Interviewer: The target is the glutathione-regulated potassium-efflux system ancillary protein KefF, from Pseudomonadota: MHALIVVSHPLPDSLTHSVATAIAQGIAESDPQNSSELADLTQEGFNPTFTAEDMAAFHLTGATPAEVVAEQSRIDKADALVLVFPVYWWSMPGLLKGWIDRVFSNGWAYEETADGNVVKKLGRLRVHLVALGAASQKNLRYSRVYRCV

The starting antibody Fv, numbered sequentially along its heavy (H:) and light (L:) chains, is: VH: EVQLQESGPSLVKPSQTLSLTCSVTGDVIIINKWSWIRKFPGNKLEYMGYINGKGKRYYHPSLKSRISITRDTSKNQYYLQLNSVTTEDTATYYCARYPNYYWGQGTSVTVSS VL: DIVLTQSPATLSVTPGDSVSLSCRASQSVKVNLHWYQQKSHESPRLLIKYAAALVSGIPSRFSGSGSGTDFTLSINSVETEDFGMYFCQQDDSLPYTFGGGTKLEIK

Computed backbone of the complex, before any changes:
Amino acid sequence: MHALIVVSHPLPDSLTHSVATAIAQGIAESDPQNSSELADLTQEGFNPTFTAEDMAAFHLTGATPAEVVAEQSRIDKADALVLVFPVYWWSMPGLLKGWIDRVFSNGWAYEETADGNVVKKLGRLRVHLVALGAASQKNLRYSRVYRCV
Amino acid sequence: EVQLQESGPSLVKPSQTLSLTCSVTGDVIIINKWSWIRKFPGNKLEYMGYINGKGKRYYHPSLKSRISITRDTSKNQYYLQLNSVTTEDTATYYCARYPNYYWGQGTSVTVSS
Amino acid sequence: DIVLTQSPATLSVTPGDSVSLSCRASQSVKVNLHWYQQKSHESPRLLIKYAAALVSGIPSRFSGSGSGTDFTLSINSVETEDFGMYFCQQDDSLPYTFGGGTKLEIK
């Protein structure tokens, strides 16, 4: 089993990265045949912006953007996808959301049939979300609320 | 930032064992695959093998009887051993993280008596 | 083993010229083909991943195309810093393999 571990955090020494490391260790300990790969969306400079080119690919009227094809090819090599992220505003970070929006496209992740039904194409892929609530959220709440206002 | 640095001897005699170290900073070797790649005189590149975070190894079939890739997670280092070297093993040896975004600077190894 | 054949072996150009470098695989590697630049006394530098995806920080004058067996690296308006060796590499199947390289040199 090969796991792709996707992290979305602006800082390289984050708790998010530490959790990703712990998950990789747990995967390795559970079976000697397991492996993992890190996809650090910040370090790799993934562009989360959904554009007209992405829309054309979604409607099957244009080619899938090369950056998206690269991520899809990376996932195609994996049996499991693990998304590790801090919770921002009761959701995932915009970078990770944009990665999902662009990568899980029509024709690769799913396909619409002639009668309007959706055929899932990634049934073999196990997806795990590791959403990190801040243990120090009290400190972040005081600091961030005053700076954001 | 991720940095890889090869270290080891620049000269090895035929029939001896070549031993190289890759020191990794800015990342932890328990994630991803950690590769050894060599470039021969004449610019031919060969993917020698890897070790992953749990110590699972892959070796190029032509090297399988002579190669060993190991690691020390406490030092964040991984190692190449190539036994019974000949002059045909003269090359620049690189450590690299798979996917190969990050390479060491390379170390030149000459096999000569 | 998947053989990657790069052509031409050497390409002599003047700065400002646009060039294309070819890589052909002995069997389909899908889009699992990557392009590297290597200058003298330096380690390889990844330019293009998965046939066509430009790596962050690489100048936009570099582009890649192709899938399956035929791949092209293009440099629009070559600059003096672009001279050096270019390698394609496949990771579709083990053993991973590299092409023999194309040397880009000043005319």

Designer: Every structure and binding outcome here is computed, not measured.

Interviewer: The first step is L:A53D, in CDR-L2. Is this variant predicted to be the better binder?

Designer: The parent has no reliable placement on the target, so the alanine has no known contacts. The variant is predicted worse. It is also unplaced, which leaves the cause open.

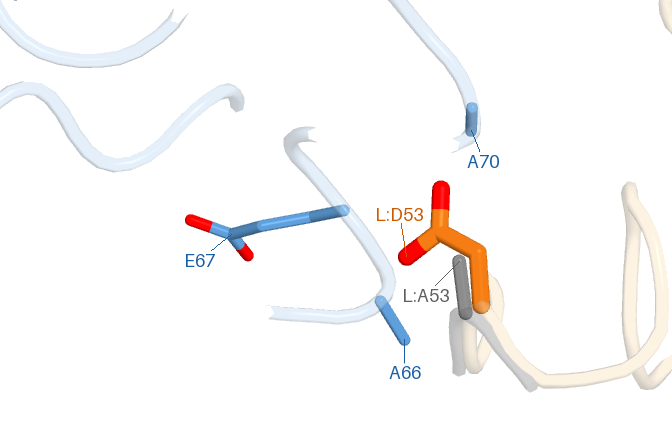
L:A53D near target A66, E67 and A70, with the old side chain gray, the new one orange and target residues blue. Each close-up shows one of several predicted models, with close polar atoms joined by dashes; the text follows the consensus of the predictions, so the two can differ.

Interviewer: Does H:Y102N+L:D91Y, in the two CDR3 loops, give the target a stronger partner?

Designer: Neither original residue has a dependable contact. The prediction is a weaker partner, still without a settled position, and I can't separate the two mutations.

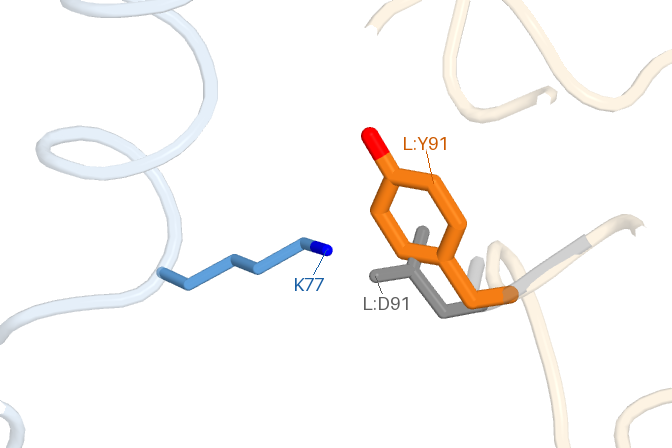
L:D91Y with target K77.

Interviewer: Has binding improved with H:N52T+L:Y50W, in the CDR2 loops?

Designer: The old residues' partners are again unknown. Predicted binding has declined. The branched threonine and larger ring yield no trustworthy interface to interpret.

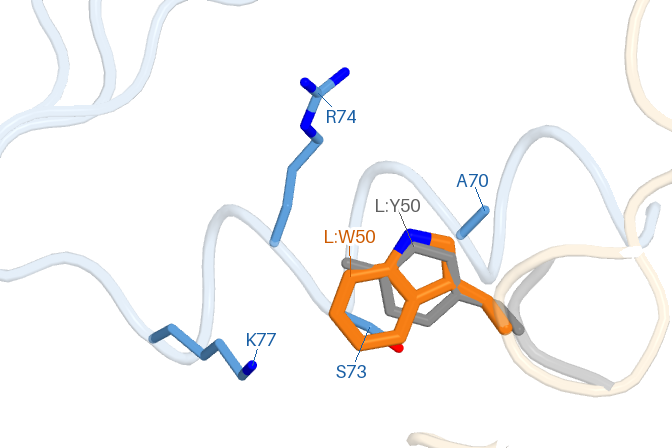
L:Y50W with target A70, S73, R74 and K77.

Interviewer: H:I31K+H:Y102E puts charges into CDR-H1 and CDR-H3. Would it bind better or worse than the parent?

Designer: It replaces two large, uncharged side chains whose contacts are uncertain. Worse, by prediction, and the geometry is too doubtful to say why.

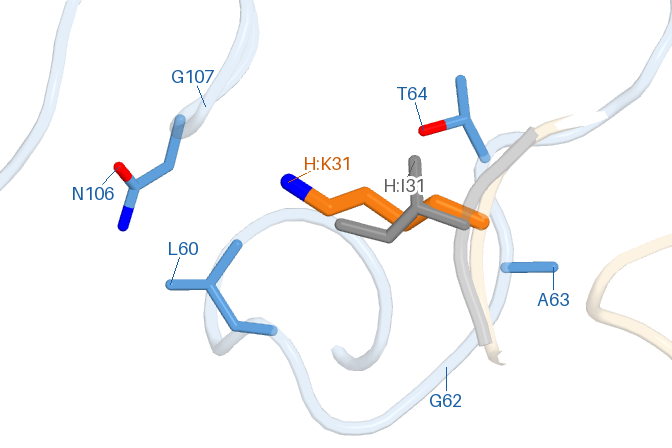
H:I31K near target L60, T64 and N106, with the old binder laid onto the new pose.

Interviewer: Is binding better after L:Y50V, or not?

Designer: This tyrosine has no established partner. Binding is predicted worse. Valine sheds the ring and hydroxyl, but with the complex unresolved I can't tie that to a contact.

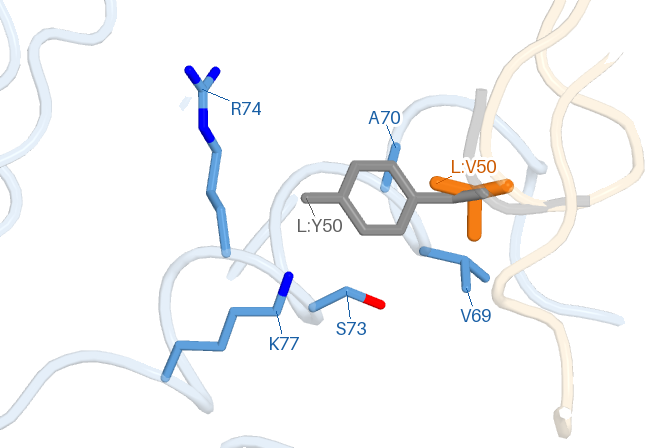
L:Y50V with target V69, A70, S73 and K77.

Interviewer: Is L:A53V+L:D91Y predicted to be the better binder?

Designer: Neither position has contacts I can trust. No, it is predicted worse and remains unplaced. Both variants containing L:D91Y fall behind, though neither isolates it. The starting design stays the parent.

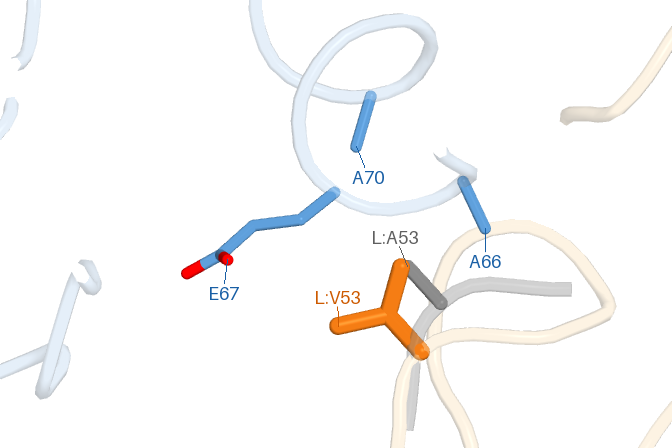
L:A53V with target A66, E67 and A70.

Interviewer: Does H:K54Y, in CDR-H2, make a stronger partner?

Designer: The lysine has no assignable contacts. Yes, a far stronger one in the prediction, and it becomes the parent. The antibody now has a defined position, with the tyrosine against target A28 and E29 in a helix and P32 in the following loop. A broad ring probably covers alanine and proline better than a flexible, charged chain does.

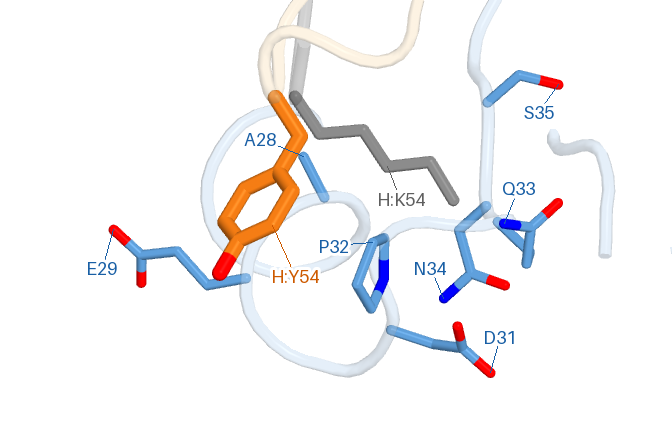
H:K54Y with target A28, E29 and P32.

Interviewer: Has binding improved with L:N32F, in CDR-L1?

Designer: The asparagine hydrogen-bonds to target K77. Predicted binding is on a par, so the parent stays. Phenylalanine rests against target S73 and K77, while the L:D91 backbone gains a hydrogen bond to K77. These plausibly offset the lost bond.

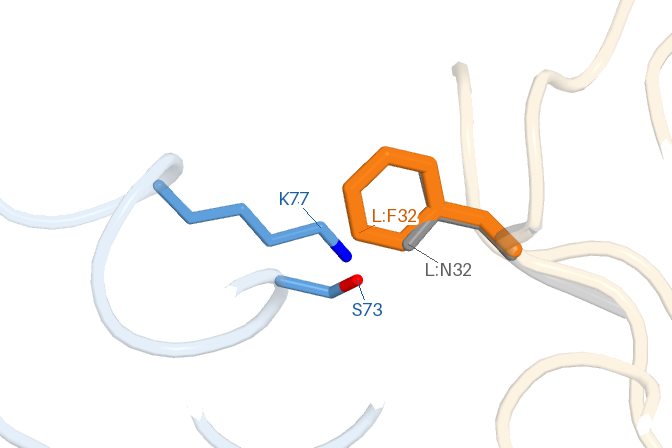
L:N32F with target S73 and K77.

Interviewer: Would H:Y54R bind better or worse?

Designer: The tyrosine covers target A28, E29 and P32. The variant is predicted far worse, and loses its reliable placement. Arginine might seem suited to E29, but both positive residues fare poorly here, suggesting that the ring's packing matters more than charge pairing.

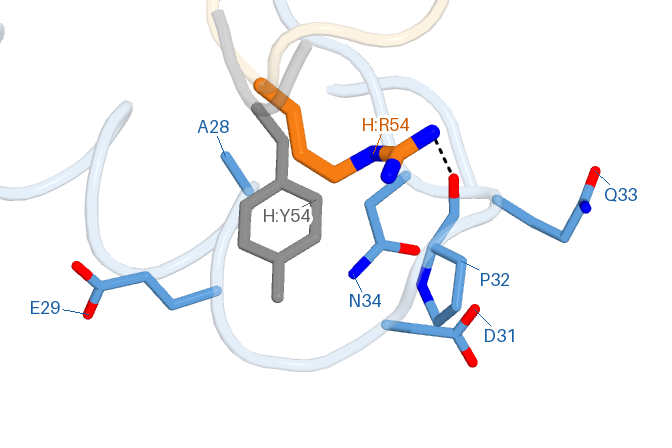
H:Y54R with target A28, E29 and P32.

Interviewer: Is binding better after H:G55V, next door?

Designer: The glycine makes no consistent contact. Predicted binding is better, and this becomes the parent. Valine meets target P32, and H:N52 now leans on S35, although L:N32 loses its bond to K77. The added nonpolar surface probably extends the patch around the proline.

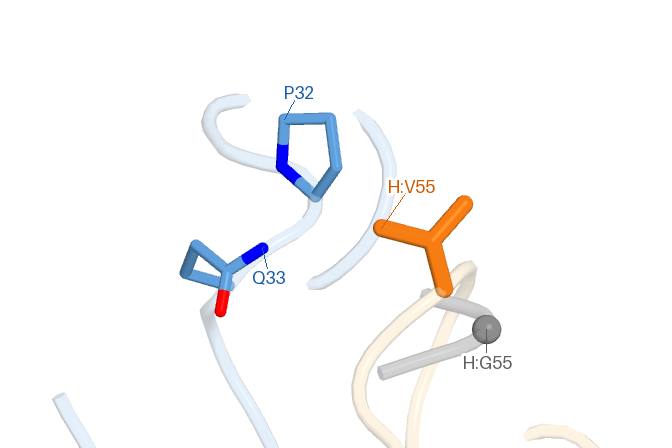
H:G55V with target P32 and Q33, the old binder laid onto the new pose.

Interviewer: Is H:I31Q+H:Y101N predicted to be the better binder?

Designer: H:I31 bridges target T21 and A24 in the helix and E37 and L38 in a strand, while H:Y101 has no steady partner. No, it is predicted far worse. Glutamine keeps only A24 and L38. H:Y98 loses a hydrogen bond to target K77, though H:Y102 gains one to Q43. Reduced packing may contribute, but this pair alone can't apportion the loss.

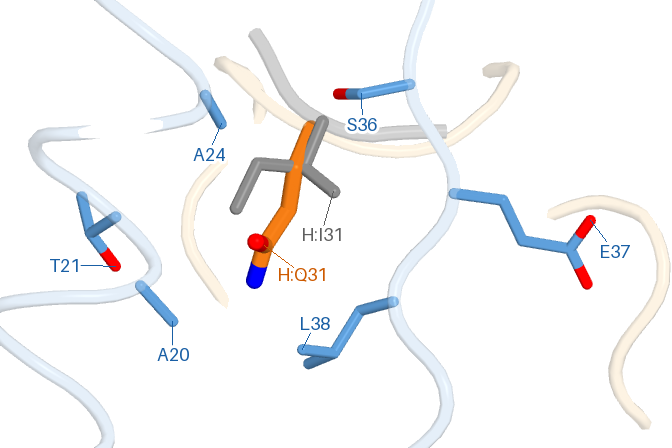
H:I31Q with target T21, A24, E37 and L38.

Interviewer: Does H:N32M, in CDR-H1, give a stronger partner?

Designer: The asparagine forms a backbone-to-backbone hydrogen bond with target S36 and also bonds to the backbone of L38. The prediction is a much weaker partner. Methionine lies against L38, but both bonds vanish. H:Y54 gains contact with target A24 and Q25, while H:V28, H:N52 and H:V55 lose their packing. The small amide probably holds the loop in register with the strand.

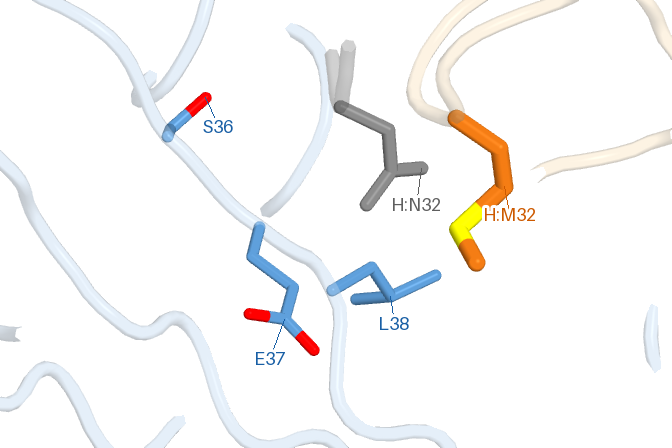
H:N32M with target S36, E37 and L38.

Interviewer: Has binding improved with H:N32T+H:Y54S?

Designer: H:N32 makes those two bonds, and in this parent H:Y54 rests on target A28. Predicted binding has declined. Threonine keeps the S36 bond but loses the one to L38. Serine touches A28 and P32 and bonds to the N34 backbone, while H:N52 and H:V55 lose their packing. Either mutation could be responsible.

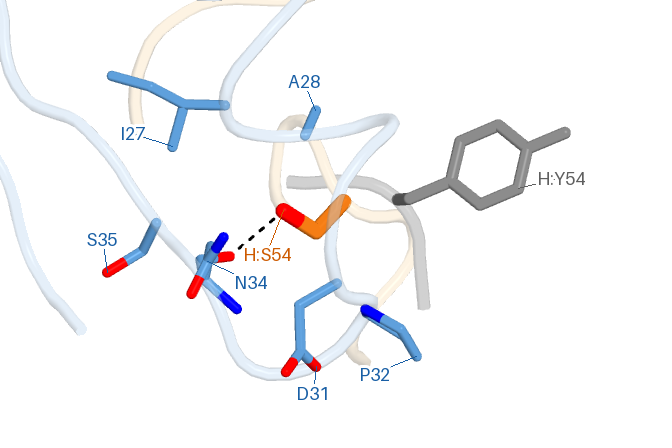
H:Y54S with target A28, P32 and N34.

Interviewer: Would H:I30S bind better or worse?

Designer: The isoleucine lies against target Q25 and A28. Worse than the parent, as modelled. Serine keeps only Q25. H:N52 trades its S35 contact for a bond to the N34 backbone, and L:N32 replaces H:Y98 in bonding to K77. Serine is probably too small and polar to cover the helix.

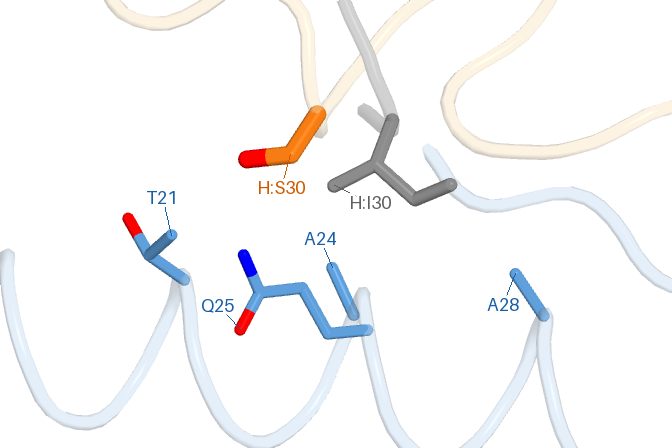
H:I30S with target Q25 and A28.

Interviewer: Is binding better after H:I31Q alone?

Designer: The isoleucine spans target T21, A24, E37 and L38. Binding is predicted worse. Glutamine retains only L38, and even moving L:K49 away from the like-charged target R74 doesn't compensate. A branched hydrophobic residue seems to fit best between helix and strand. The earlier pair fell further, so H:Y101N probably added a cost that the contacts don't clearly explain.

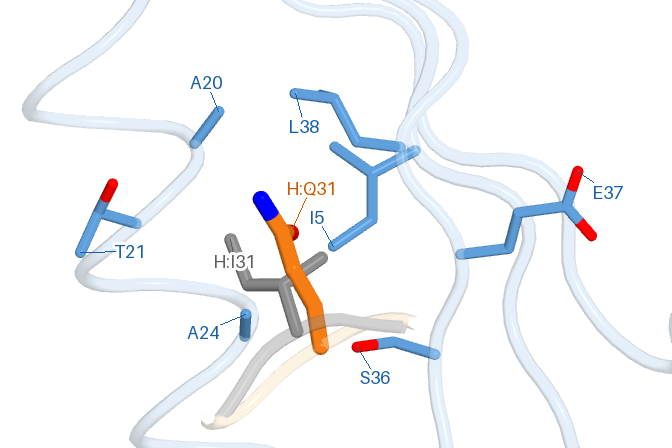
H:I31Q with target T21, A24, E37 and L38.

Interviewer: Is H:N52Q+L:S56Q predicted to be the better binder?

Designer: H:N52 leans on target S35, and L:S56 only grazes E44 and G45. Yes, it is predicted better, and both mutations are kept. H:Q52 stays on S35, while L:Q56 lies against E44 and G45 and hydrogen-bonds to the G45 backbone. H:N32 gains contact with target E37, H:V55 with Q33, and H:K56 bonds to S35. The L:D91 salt bridge to K77 goes, along with L:V31's contact with V69 and the like-charge pairing of L:K49 with R74. Longer amides may offer useful reach, but neither mutation can take the credit alone.

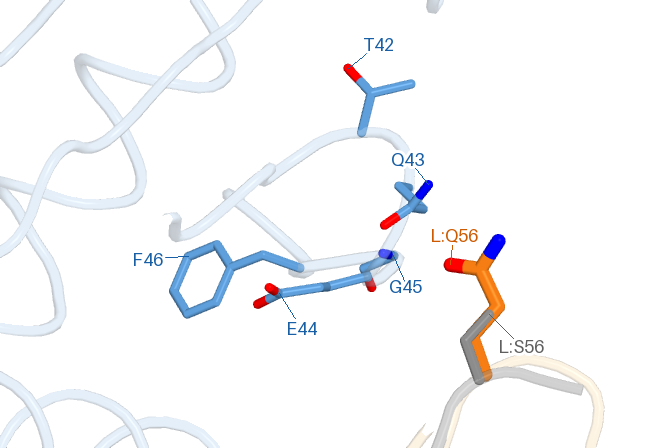
L:S56Q with target Q43, E44 and G45.

Interviewer: Which design is best overall?

Designer: H:N52Q+H:K54Y+H:G55V+L:S56Q, which has a confidently modelled interface and is predicted to bind far better than the start: VH: EVQLQESGPSLVKPSQTLSLTCSVTGDVIIINKWSWIRKFPGNKLEYMGYIQGYVKRYYHPSLKSRISITRDTSKNQYYLQLNSVTTEDTATYYCARYPNYYWGQGTSVTVSS VL: DIVLTQSPATLSVTPGDSVSLSCRASQSVKVNLHWYQQKSHESPRLLIKYAAALVQGIPSRFSGSGSGTDFTLSINSVETEDFGMYFCQQDDSLPYTFGGGTKLEIK

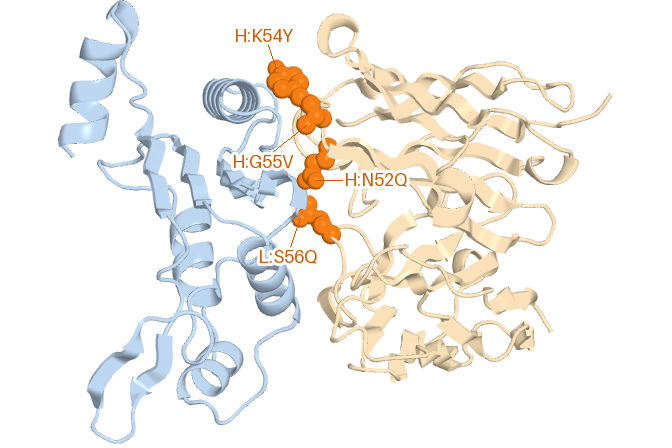
The final complex, with the target pale blue, the binder pale orange and side chains that differ from the start as orange spheres.

Interviewer: What does this target want from a binder?

Designer: The predictions favor hydrophobic cover from the heavy chain: isoleucines at H:30 and H:31 over target A28, A24 and L38, tyrosine at H:54 over A28, E29 and P32, and valine at H:55 against P32 and Q33. Beside that patch, they favor hydrogen bonds to the target's backbone, above all from asparagine at H:32 to S36 and L38.

H:Q52 and H:K56 add contacts at target S35, and H:Y102 bonds to Q43. On the light chain, L:Q56 reaches G45, while L:Y50 and L:A53 rest on the helix bearing A66, A70 and S73. The individual worth of these contacts is less certain, and bonds to K77 appear negotiable.

The predictions argue against positive charge at H:54, polar replacements for the two isoleucines, and trading the H:32 amide for hydrophobic bulk.